Antibody side chains against a SnoaL-like domain-containing protein

This site on a SnoaL-like domain-containing protein from Actinomycetes poses a mixed chemical problem. Long, charged side chains stand beside alanines and a proline where a helix runs into a loop, so a binder has to accommodate polar groups and a small nonpolar surface close together. The binder here is an antibody Fv. All structures and all gains or losses in binding are computed predictions, and none has been checked by measurement.

Target sequence: MTAPARTDAPLGTAGPARPASWQVQAEVQDFYARQMRLLDEGRAEEWAETFTEDGVFAQNVKPEPWRGRAEIAARMRVGLDRLAARPVTRRHWLGMLIVDEGEEPGTWRCRFYALVFEVPDGGDPRPHLSAPGEDLLVRGEDGRLRIRHRLVEHDGAV

Starting design: VH: QVQLVQSGAEVKKPGSSVKVSCKASGYTFSRYAINWVRQAPGQGLEWMGWILAGKDKQYYNPKFKGRVTITADKSTSTAYMELSSLRSEDTAVYYCARLGKSDALDYWGQGTTVTVSS VL: DIVMTQSPDSLAVSLGERATINCRSSQSLLDDSGKNYLEWYQQKPGQPPKLLIYKASNRASGVPDRFSGSGSGTDFTLTISSLQAEDVAVYYCFHTYSAPWTFGGGTKVEIK

This is the structural model for those sequences.
Amino acid sequence: MTAPARTDAPLGTAGPARPASWQVQAEVQDFYARQMRLLDEGRAEEWAETFTEDGVFAQNVKPEPWRGRAEIAARMRVGLDRLAARPVTRRHWLGMLIVDEGEEPGTWRCRFYALVFEVPDGGDPRPHLSAPGEDLLVRGEDGRLRIRHRLVEHDGAV
Amino acid sequence: QVQLVQSGAEVKKPGSSVKVSCKASGYTFSRYAINWVRQAPGQGLEWMGWILAGKDKQYYNPKFKGRVTITADKSTSTAYMELSSLRSEDTAVYYCARLGKSDALDYWGQGTTVTVSS
Amino acid sequence: DIVMTQSPDSLAVSLGERATINCRSSQSLLDDSGKNYLEWYQQKPGQPPKLLIYKASNRASGVPDRFSGSGSGTDFTLTISSLQAEDVAVYYCFHTYSAPWTFGGGTKVEIK
């Protein structure tokens, strides 16, 4: 195993809090809204473009993090294809955002709650997932935000 | 009452095509995927693919390498499976089945025997 | 492709005795929400398959209590607690975790 071990650094470590500008906070909110729409619409490959080429997506329910945009896309495609055969709709909500300036210029640390509802066709909405999460966001040379590292810890796992 | 009724038995020559129909009743056809499963004489079950008419999506088992086409007509609540370039190995009973509320193949058609012989 | 391996291939059981059928998948069928995409089907001669168990352990409507499913991940079991004459059939496991979806090879259950 040659990959860097983990991204378990504590959220919100003591030190000067440096909230992102209101403009960046609004930009991050819009970024997540568009990202979740791609996921809800089954557009795995476009959704994965919201990660950097070397991005990492770690989840406590997976044995290993997904490393790199290509792997992130391929693995998400499997899960979305499983869902596509079923008469359900999912709605992903990322909210309660705390957006702080990152350690490097043009980076931000964003903490959020993720809520996912499933709506069976002809049925009532029901909770599917609740999880806190943390992203390291970076601004690329093209001016776009992308996720370099995402950690999501599913509530109730294990 | 959910019911899937399939078209009758077919005898075909190698190299030809067969199209089997599956008419659904007793539920909202477009809401649930119709799957196609076949069974050669004395053999096990083999999944061929599905169609979910309400989302205009289908998926094919790659084993059939473009020989299978699965379609649906929402106005008649009927799914179809067409298998082309038939071989003797395609001799089988072909079933349609609904991927239903329990997220499993809960209702099955009666089966359509397709015999491919010279 | 996920390979589904059933054992035994055939099983002879006396009336009223317990029948146990095993199914092993080459990959885990358990998703992030704790659901196992594993089903059991019964097929009698000349009939289509009939759903017995879904999501590894849930009995389908109209299926007698003597049928139960257990297991998770890669190892699953169908149990018939007291075999009846009408239970003579071939039993198949099936997964819908990732395409292509595949059946096990089947287990033929007979009266001893």

The prefixes H: and L: mark the antibody's heavy and light chains, and residues without a prefix belong to the target. Numbering is sequential along each chain.

The first variant puts phenylalanine in place of H:Leu52 in CDR-H2 and histidine in place of L:Tyr97 in CDR-L3. The leucine only grazes Ala84, Ala85 and Arg86, while the tyrosine lies against Arg82 and hydrogen bonds to it. The pair scores below the starting design, which remains the current lead. The histidine still bonds to Arg82 but lacks the backbone hydrogen bond, and the phenylalanine reaches Pro87, Asp121 and Gly122 in a shifted pose. The larger ring may displace the antibody, though either swap could be responsible.

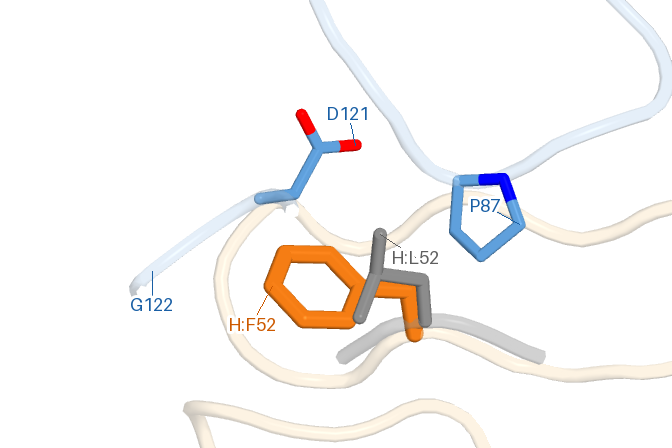
Phenylalanine in place of H:Leu52 near Pro87, Asp121 and Gly122, with the old binder laid onto the new pose, the old side chain gray, the new one orange and target residues blue. The close-ups each come from a single predicted structure, whose polar contacts are dashed; a bond that most other predictions lack is treated as absent in the text.

Valine in place of H:Leu52 shortens that same loosely touching side chain. This swap is predicted to improve binding and becomes the current lead. The valine settles on Ala85, H:Tyr59 meets Asp81, and H:Lys55 trades a hydrogen bond to the Val88 backbone for one to the Ala84 backbone. A side chain branched close to its own backbone probably fits the helix end better.

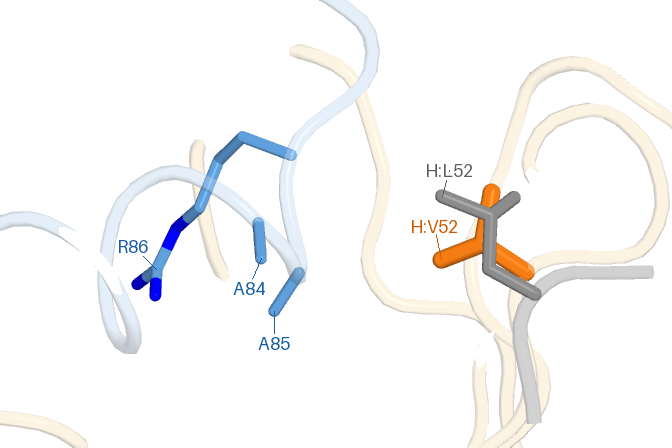
Valine in place of H:Leu52, beside Ala84, Ala85 and Arg86.

Next come proline in place of H:Ala33 in CDR-H1 and aspartate in place of L:Tyr97. The alanine brushes Ala85, and the tyrosine holds Arg82 through packing and a backbone hydrogen bond. Together the swaps are predicted to impair binding and are dropped. The aspartate forms a salt bridge with Arg82 and the proline meets Pro87, but the pose moves, the backbone bond disappears, and H:Trp50 stops packing against Ala84 and Ala85. The new charge pair apparently cannot repay those losses.

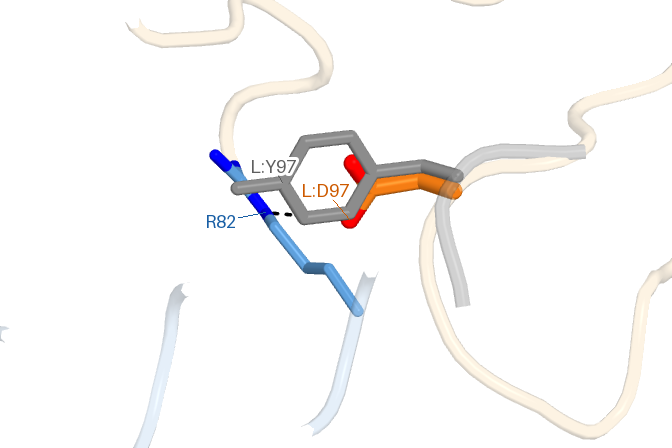
Aspartate in place of L:Tyr97 beside Arg82, with the old binder superimposed on the new pose.

Another variant has tryptophan in place of L:Asp32 in CDR-L1 and isoleucine in place of L:Thr96 in CDR-L3. The aspartate touches Val61 and forms a salt bridge with Lys62, and the threonine hydrogen bonds to Arg86. It scores far below the current lead. Its placement on the target is too uncertain to describe contacts. Isoleucine has no hydroxyl to offer Arg86 and tryptophan may crowd the neighboring loop, but both explanations are conjecture.

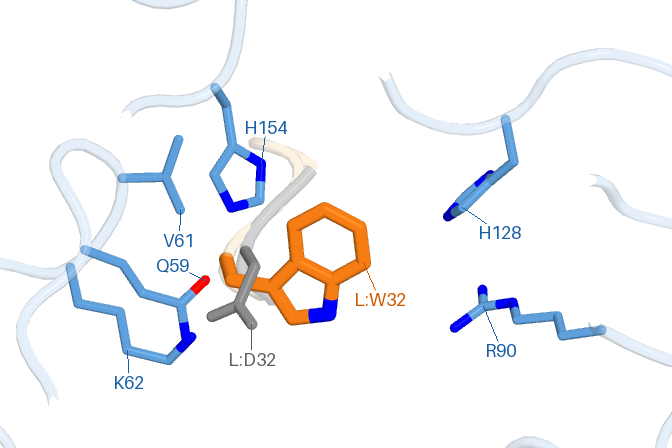
Tryptophan in place of L:Asp32, laid onto the earlier design's pose near Val61, Lys62 and His154.

Proline in place of H:Ala33 is then paired with serine in place of L:Asp32, changing the residues that skim Ala85 and pair with Lys62, respectively. The combination is predicted to diminish binding and is set aside. The proline rests on Pro87, and the serine's backbone bonds to His154, with the salt bridge gone. Again the pose shifts and H:Trp50 loses its packing on the target alanines. That recurrence casts suspicion on the proline, although it is never tested alone.

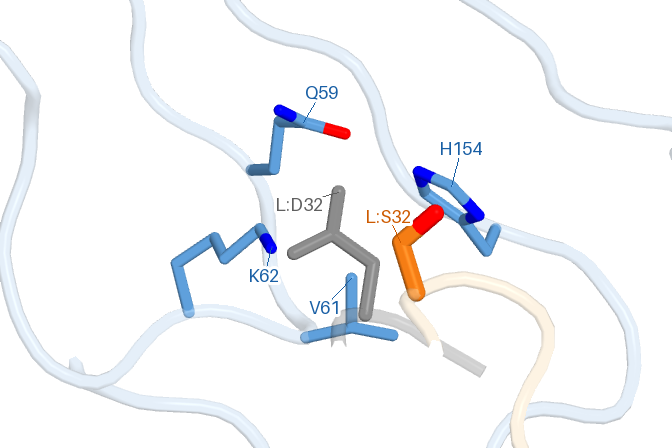
Serine in place of L:Asp32, among Gln59, Val61, Lys62 and His154.

Within CDR-H2, a variant puts leucine in place of both H:Trp50 and H:Lys57. The tryptophan covers Ala84 and Ala85, and the lysine leans on Ala84. The pair is predicted to boost binding, and both swaps are carried forward. H:Leu57 keeps the Ala84 contact, H:Leu50 only just reaches Ala85, and H:Tyr59 gains a hydrogen bond to the Asp81 backbone. Leucine plausibly suits an alanine methyl group better than charged lysine does, and removing the bulky indole may let neighbors settle. Their separate contributions are unknown.

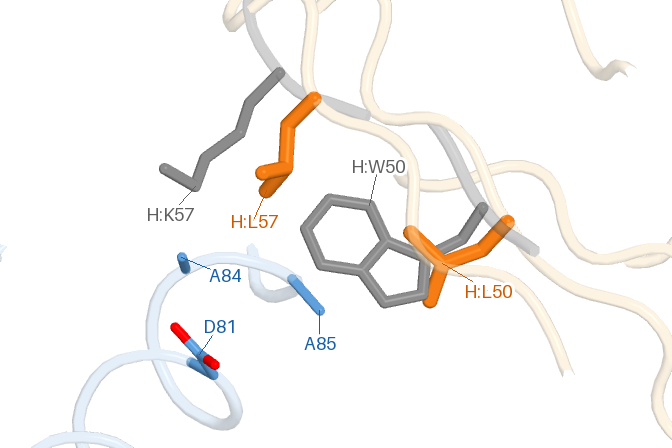
Leucines in place of H:Trp50 and H:Lys57, facing Asp81, Ala84 and Ala85.

In CDR-L3, alanine in place of L:Ser98 comes with isoleucine in place of L:Ala99. The serine has a glancing contact with Val78, and the old alanine has no consistent contact with the target. This variant scores above the current lead and replaces it. The new residues engage the target no more than the old ones, and H:Tyr59 loses its bond to the Asp81 backbone. The contacts do not explain the gain.

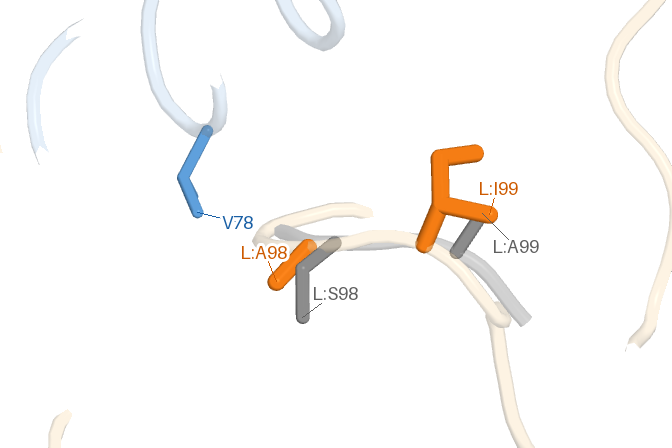
Alanine in place of L:Ser98 and isoleucine in place of L:Ala99, shown with Val78.

The next variant carries serine in place of H:Asp103 in CDR-H3 and tyrosine in place of L:Asp31 in CDR-L1. H:Asp103 forms a salt bridge with Arg86, whereas L:Asp31 hardly reaches Arg82. The swaps are predicted to impair binding severely and are not kept. In a shifted pose, the tyrosine lies against Val78, Gly79 and Arg82 and makes hydrogen bonds with Lys62 and Arg75. Meanwhile Arg86 loses its salt bridge and its contacts with H:Leu99, L:Tyr37 and L:Thr96. Broad new contact seems a poor substitute for enclosing this arginine and balancing its charge.

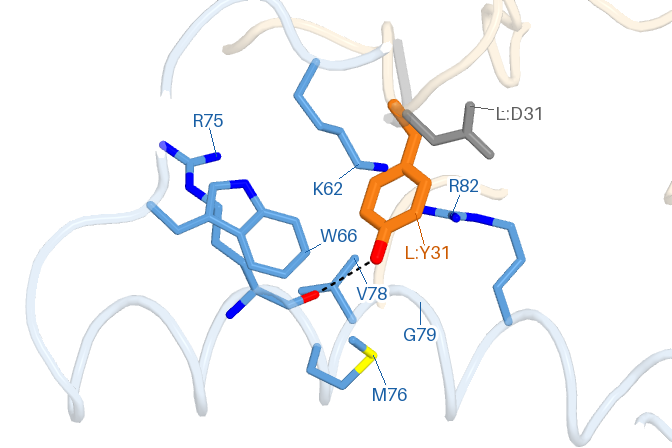
Tyrosine in place of L:Asp31 near Lys62, Arg75, Val78, Gly79 and Arg82, with the old binder laid onto the new pose.

Methionine in place of H:Tyr32 removes a CDR-H1 ring that rests on Pro87. Predicted binding is essentially unchanged, and the tyrosine stays. Methionine makes only faint contact with Pro87, which suggests that close packing here contributes little.

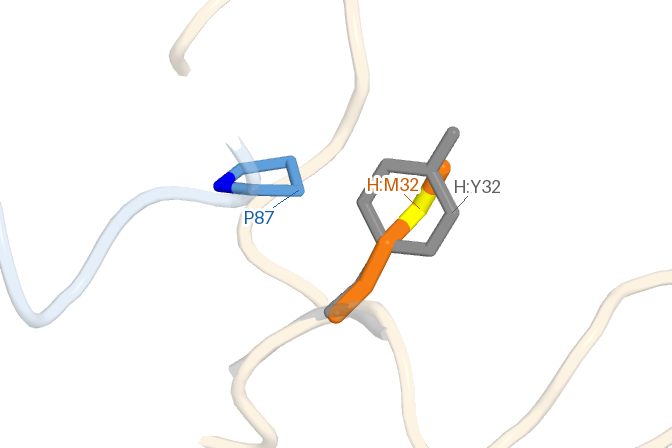
Methionine in place of H:Tyr32, next to Pro87.

Isoleucine in place of H:Val52 adds a carbon to a side chain that sits on Ala85. It scores about level with the current lead, which keeps valine. Isoleucine meets the same alanine, so the branching they share may matter more than the extra carbon.

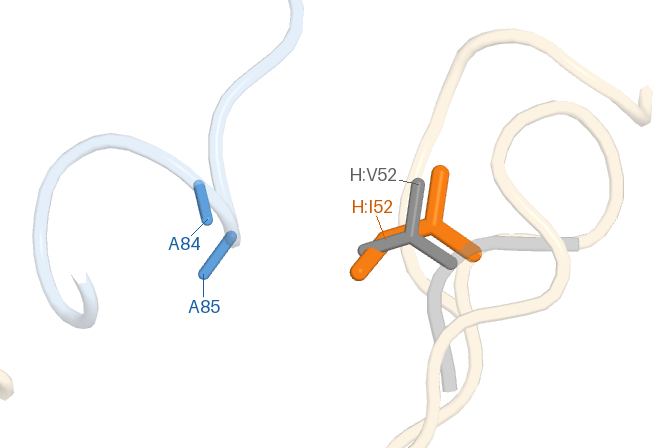
Isoleucine in place of H:Val52, beside Ala84 and Ala85.

Arginine in place of H:Tyr32 and methionine in place of L:Tyr97 replace the rings lying against Pro87 and Arg82, respectively. This variant is predicted to diminish binding and is dropped. Both new residues keep those partners, and the backbone bond to Arg82 survives, but H:Leu99 loses contact with Ala85. A flat ring may support Arg82 better, or added positive charge may be unwelcome at an arginine-rich site. The contacts do not settle which.

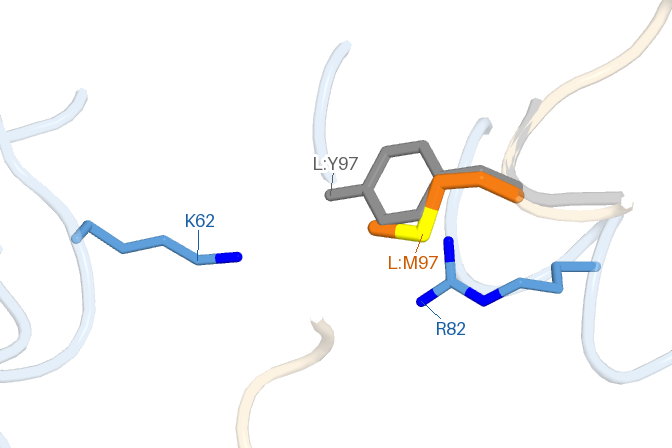
Methionine in place of L:Tyr97, with Lys62 and Arg82.

Serine in place of H:Arg31 in CDR-H1 is combined with glutamine in place of L:Asp32. In the current lead, the arginine touches Pro87 and Asp121, and the aspartate touches Val61 and His154. The prediction is for little change in binding, and neither swap is adopted. The serine scarcely reaches the arginine's partners, while the glutamine retains His154. The weakened contacts appear to be peripheral.

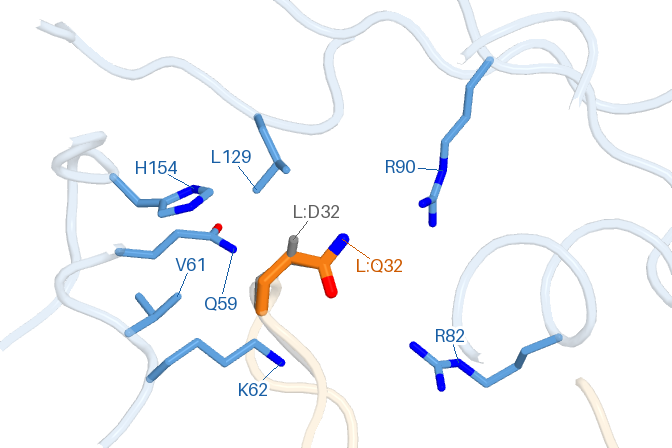
Glutamine in place of L:Asp32, with target residues including Val61, Lys62 and His154.

Asparagine in place of L:Asp32 removes the charge beside Val61 and His154 while preserving the shape. The variant scores about the same as the current lead, so aspartate remains. Asparagine keeps both contacts and adds hydrogen bonds to Gln59 and Lys62. These may merely replace bonds to water, bringing little net benefit.

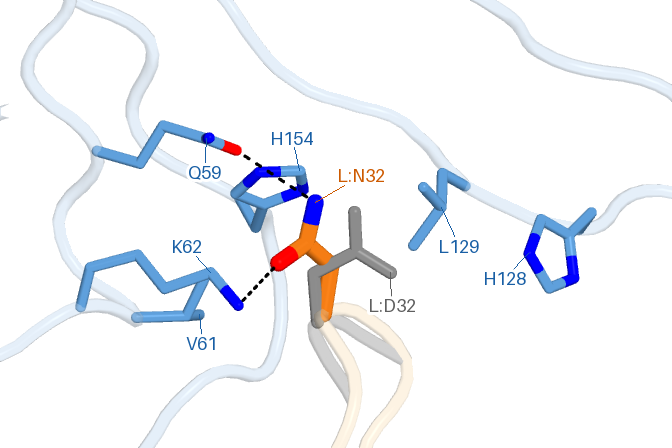
Asparagine in place of L:Asp32, near Gln59, Val61, Lys62 and His154.

Tryptophan in place of H:Tyr59 in CDR-H2 comes with asparagine in place of L:Thr96. The tyrosine lies against Asp81 and hydrogen bonds to it, and the threonine bonds to Arg86. The pair is predicted to diminish binding sharply and is rejected. Tryptophan spreads over Asp81, Ala84 and Ala85, asparagine only grazes Arg82, and both hydrogen bonds vanish, as does the contact of L:Asp32 with Val61. Both variants that replace L:Thr96 fare very poorly, pointing to its bond with Arg86, though each includes another swap.

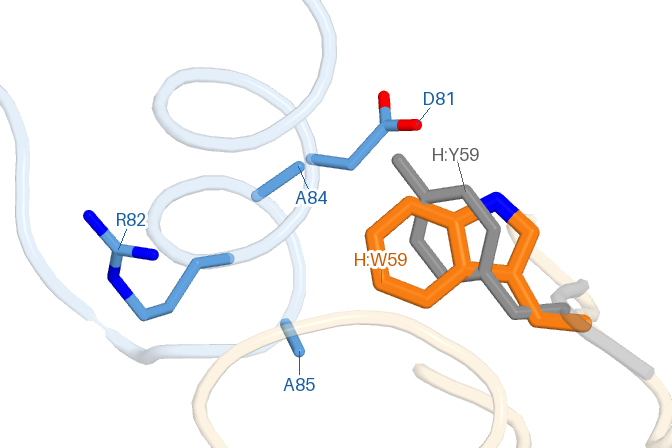
Tryptophan in place of H:Tyr59, alongside Asp81, Arg82, Ala84 and Ala85.

Serine in place of H:Arg31, now on its own, shortens the side chain that meets Pro87 and Asp121. Predicted binding holds about steady, and the arginine is retained. The serine hydrogen bonds to Asp121 instead of packing against it, consistent with a tolerant position at the rim.

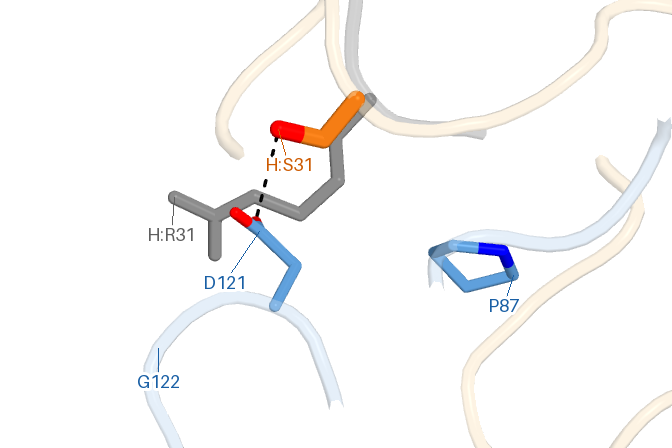
Serine in place of H:Arg31, near Pro87, Asp121 and Gly122.

The best design overall carries H:Leu50, H:Val52, H:Leu57, L:Ala98 and L:Ile99. It scores far above the starting design, and its interface is modelled with confidence.

Final design: VH: QVQLVQSGAEVKKPGSSVKVSCKASGYTFSRYAINWVRQAPGQGLEWMGLIVAGKDLQYYNPKFKGRVTITADKSTSTAYMELSSLRSEDTAVYYCARLGKSDALDYWGQGTTVTVSS VL: DIVMTQSPDSLAVSLGERATINCRSSQSLLDDSGKNYLEWYQQKPGQPPKLLIYKASNRASGVPDRFSGSGSGTDFTLTISSLQAEDVAVYYCFHTYAIPWTFGGGTKVEIK

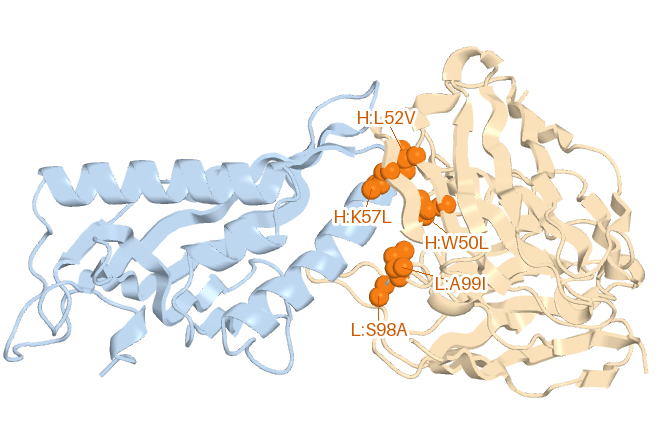
The whole final complex, with the target pale blue, the binder pale orange and side chains that differ from the start as orange spheres.

The predictions favor a binder that surrounds Arg86 with a carboxylate at H:103, a threonine hydroxyl at L:96, and packing from H:Leu99 and L:Tyr37. Over Ala84 and Ala85 they favor modest aliphatic side chains: valine or isoleucine at H:52 and the leucine pair at H:50 and H:57, with L:Trp101 also covering Ala85 and H:Lys55 bonding to the target backbone. The best models keep tyrosine at L:97 against Arg82 and at H:59 against Asp81, although these positions are changed only alongside others. L:Ala98 with L:Ile99 is favored for reasons that remain unclear.

The models leave room for serine at H:31, methionine at H:32 and an amide at L:32. They disfavor the combinations containing proline at H:33 or a large aromatic at H:52 or L:32, and above all those that give up a polar partner of Arg86, even in exchange for more contact elsewhere.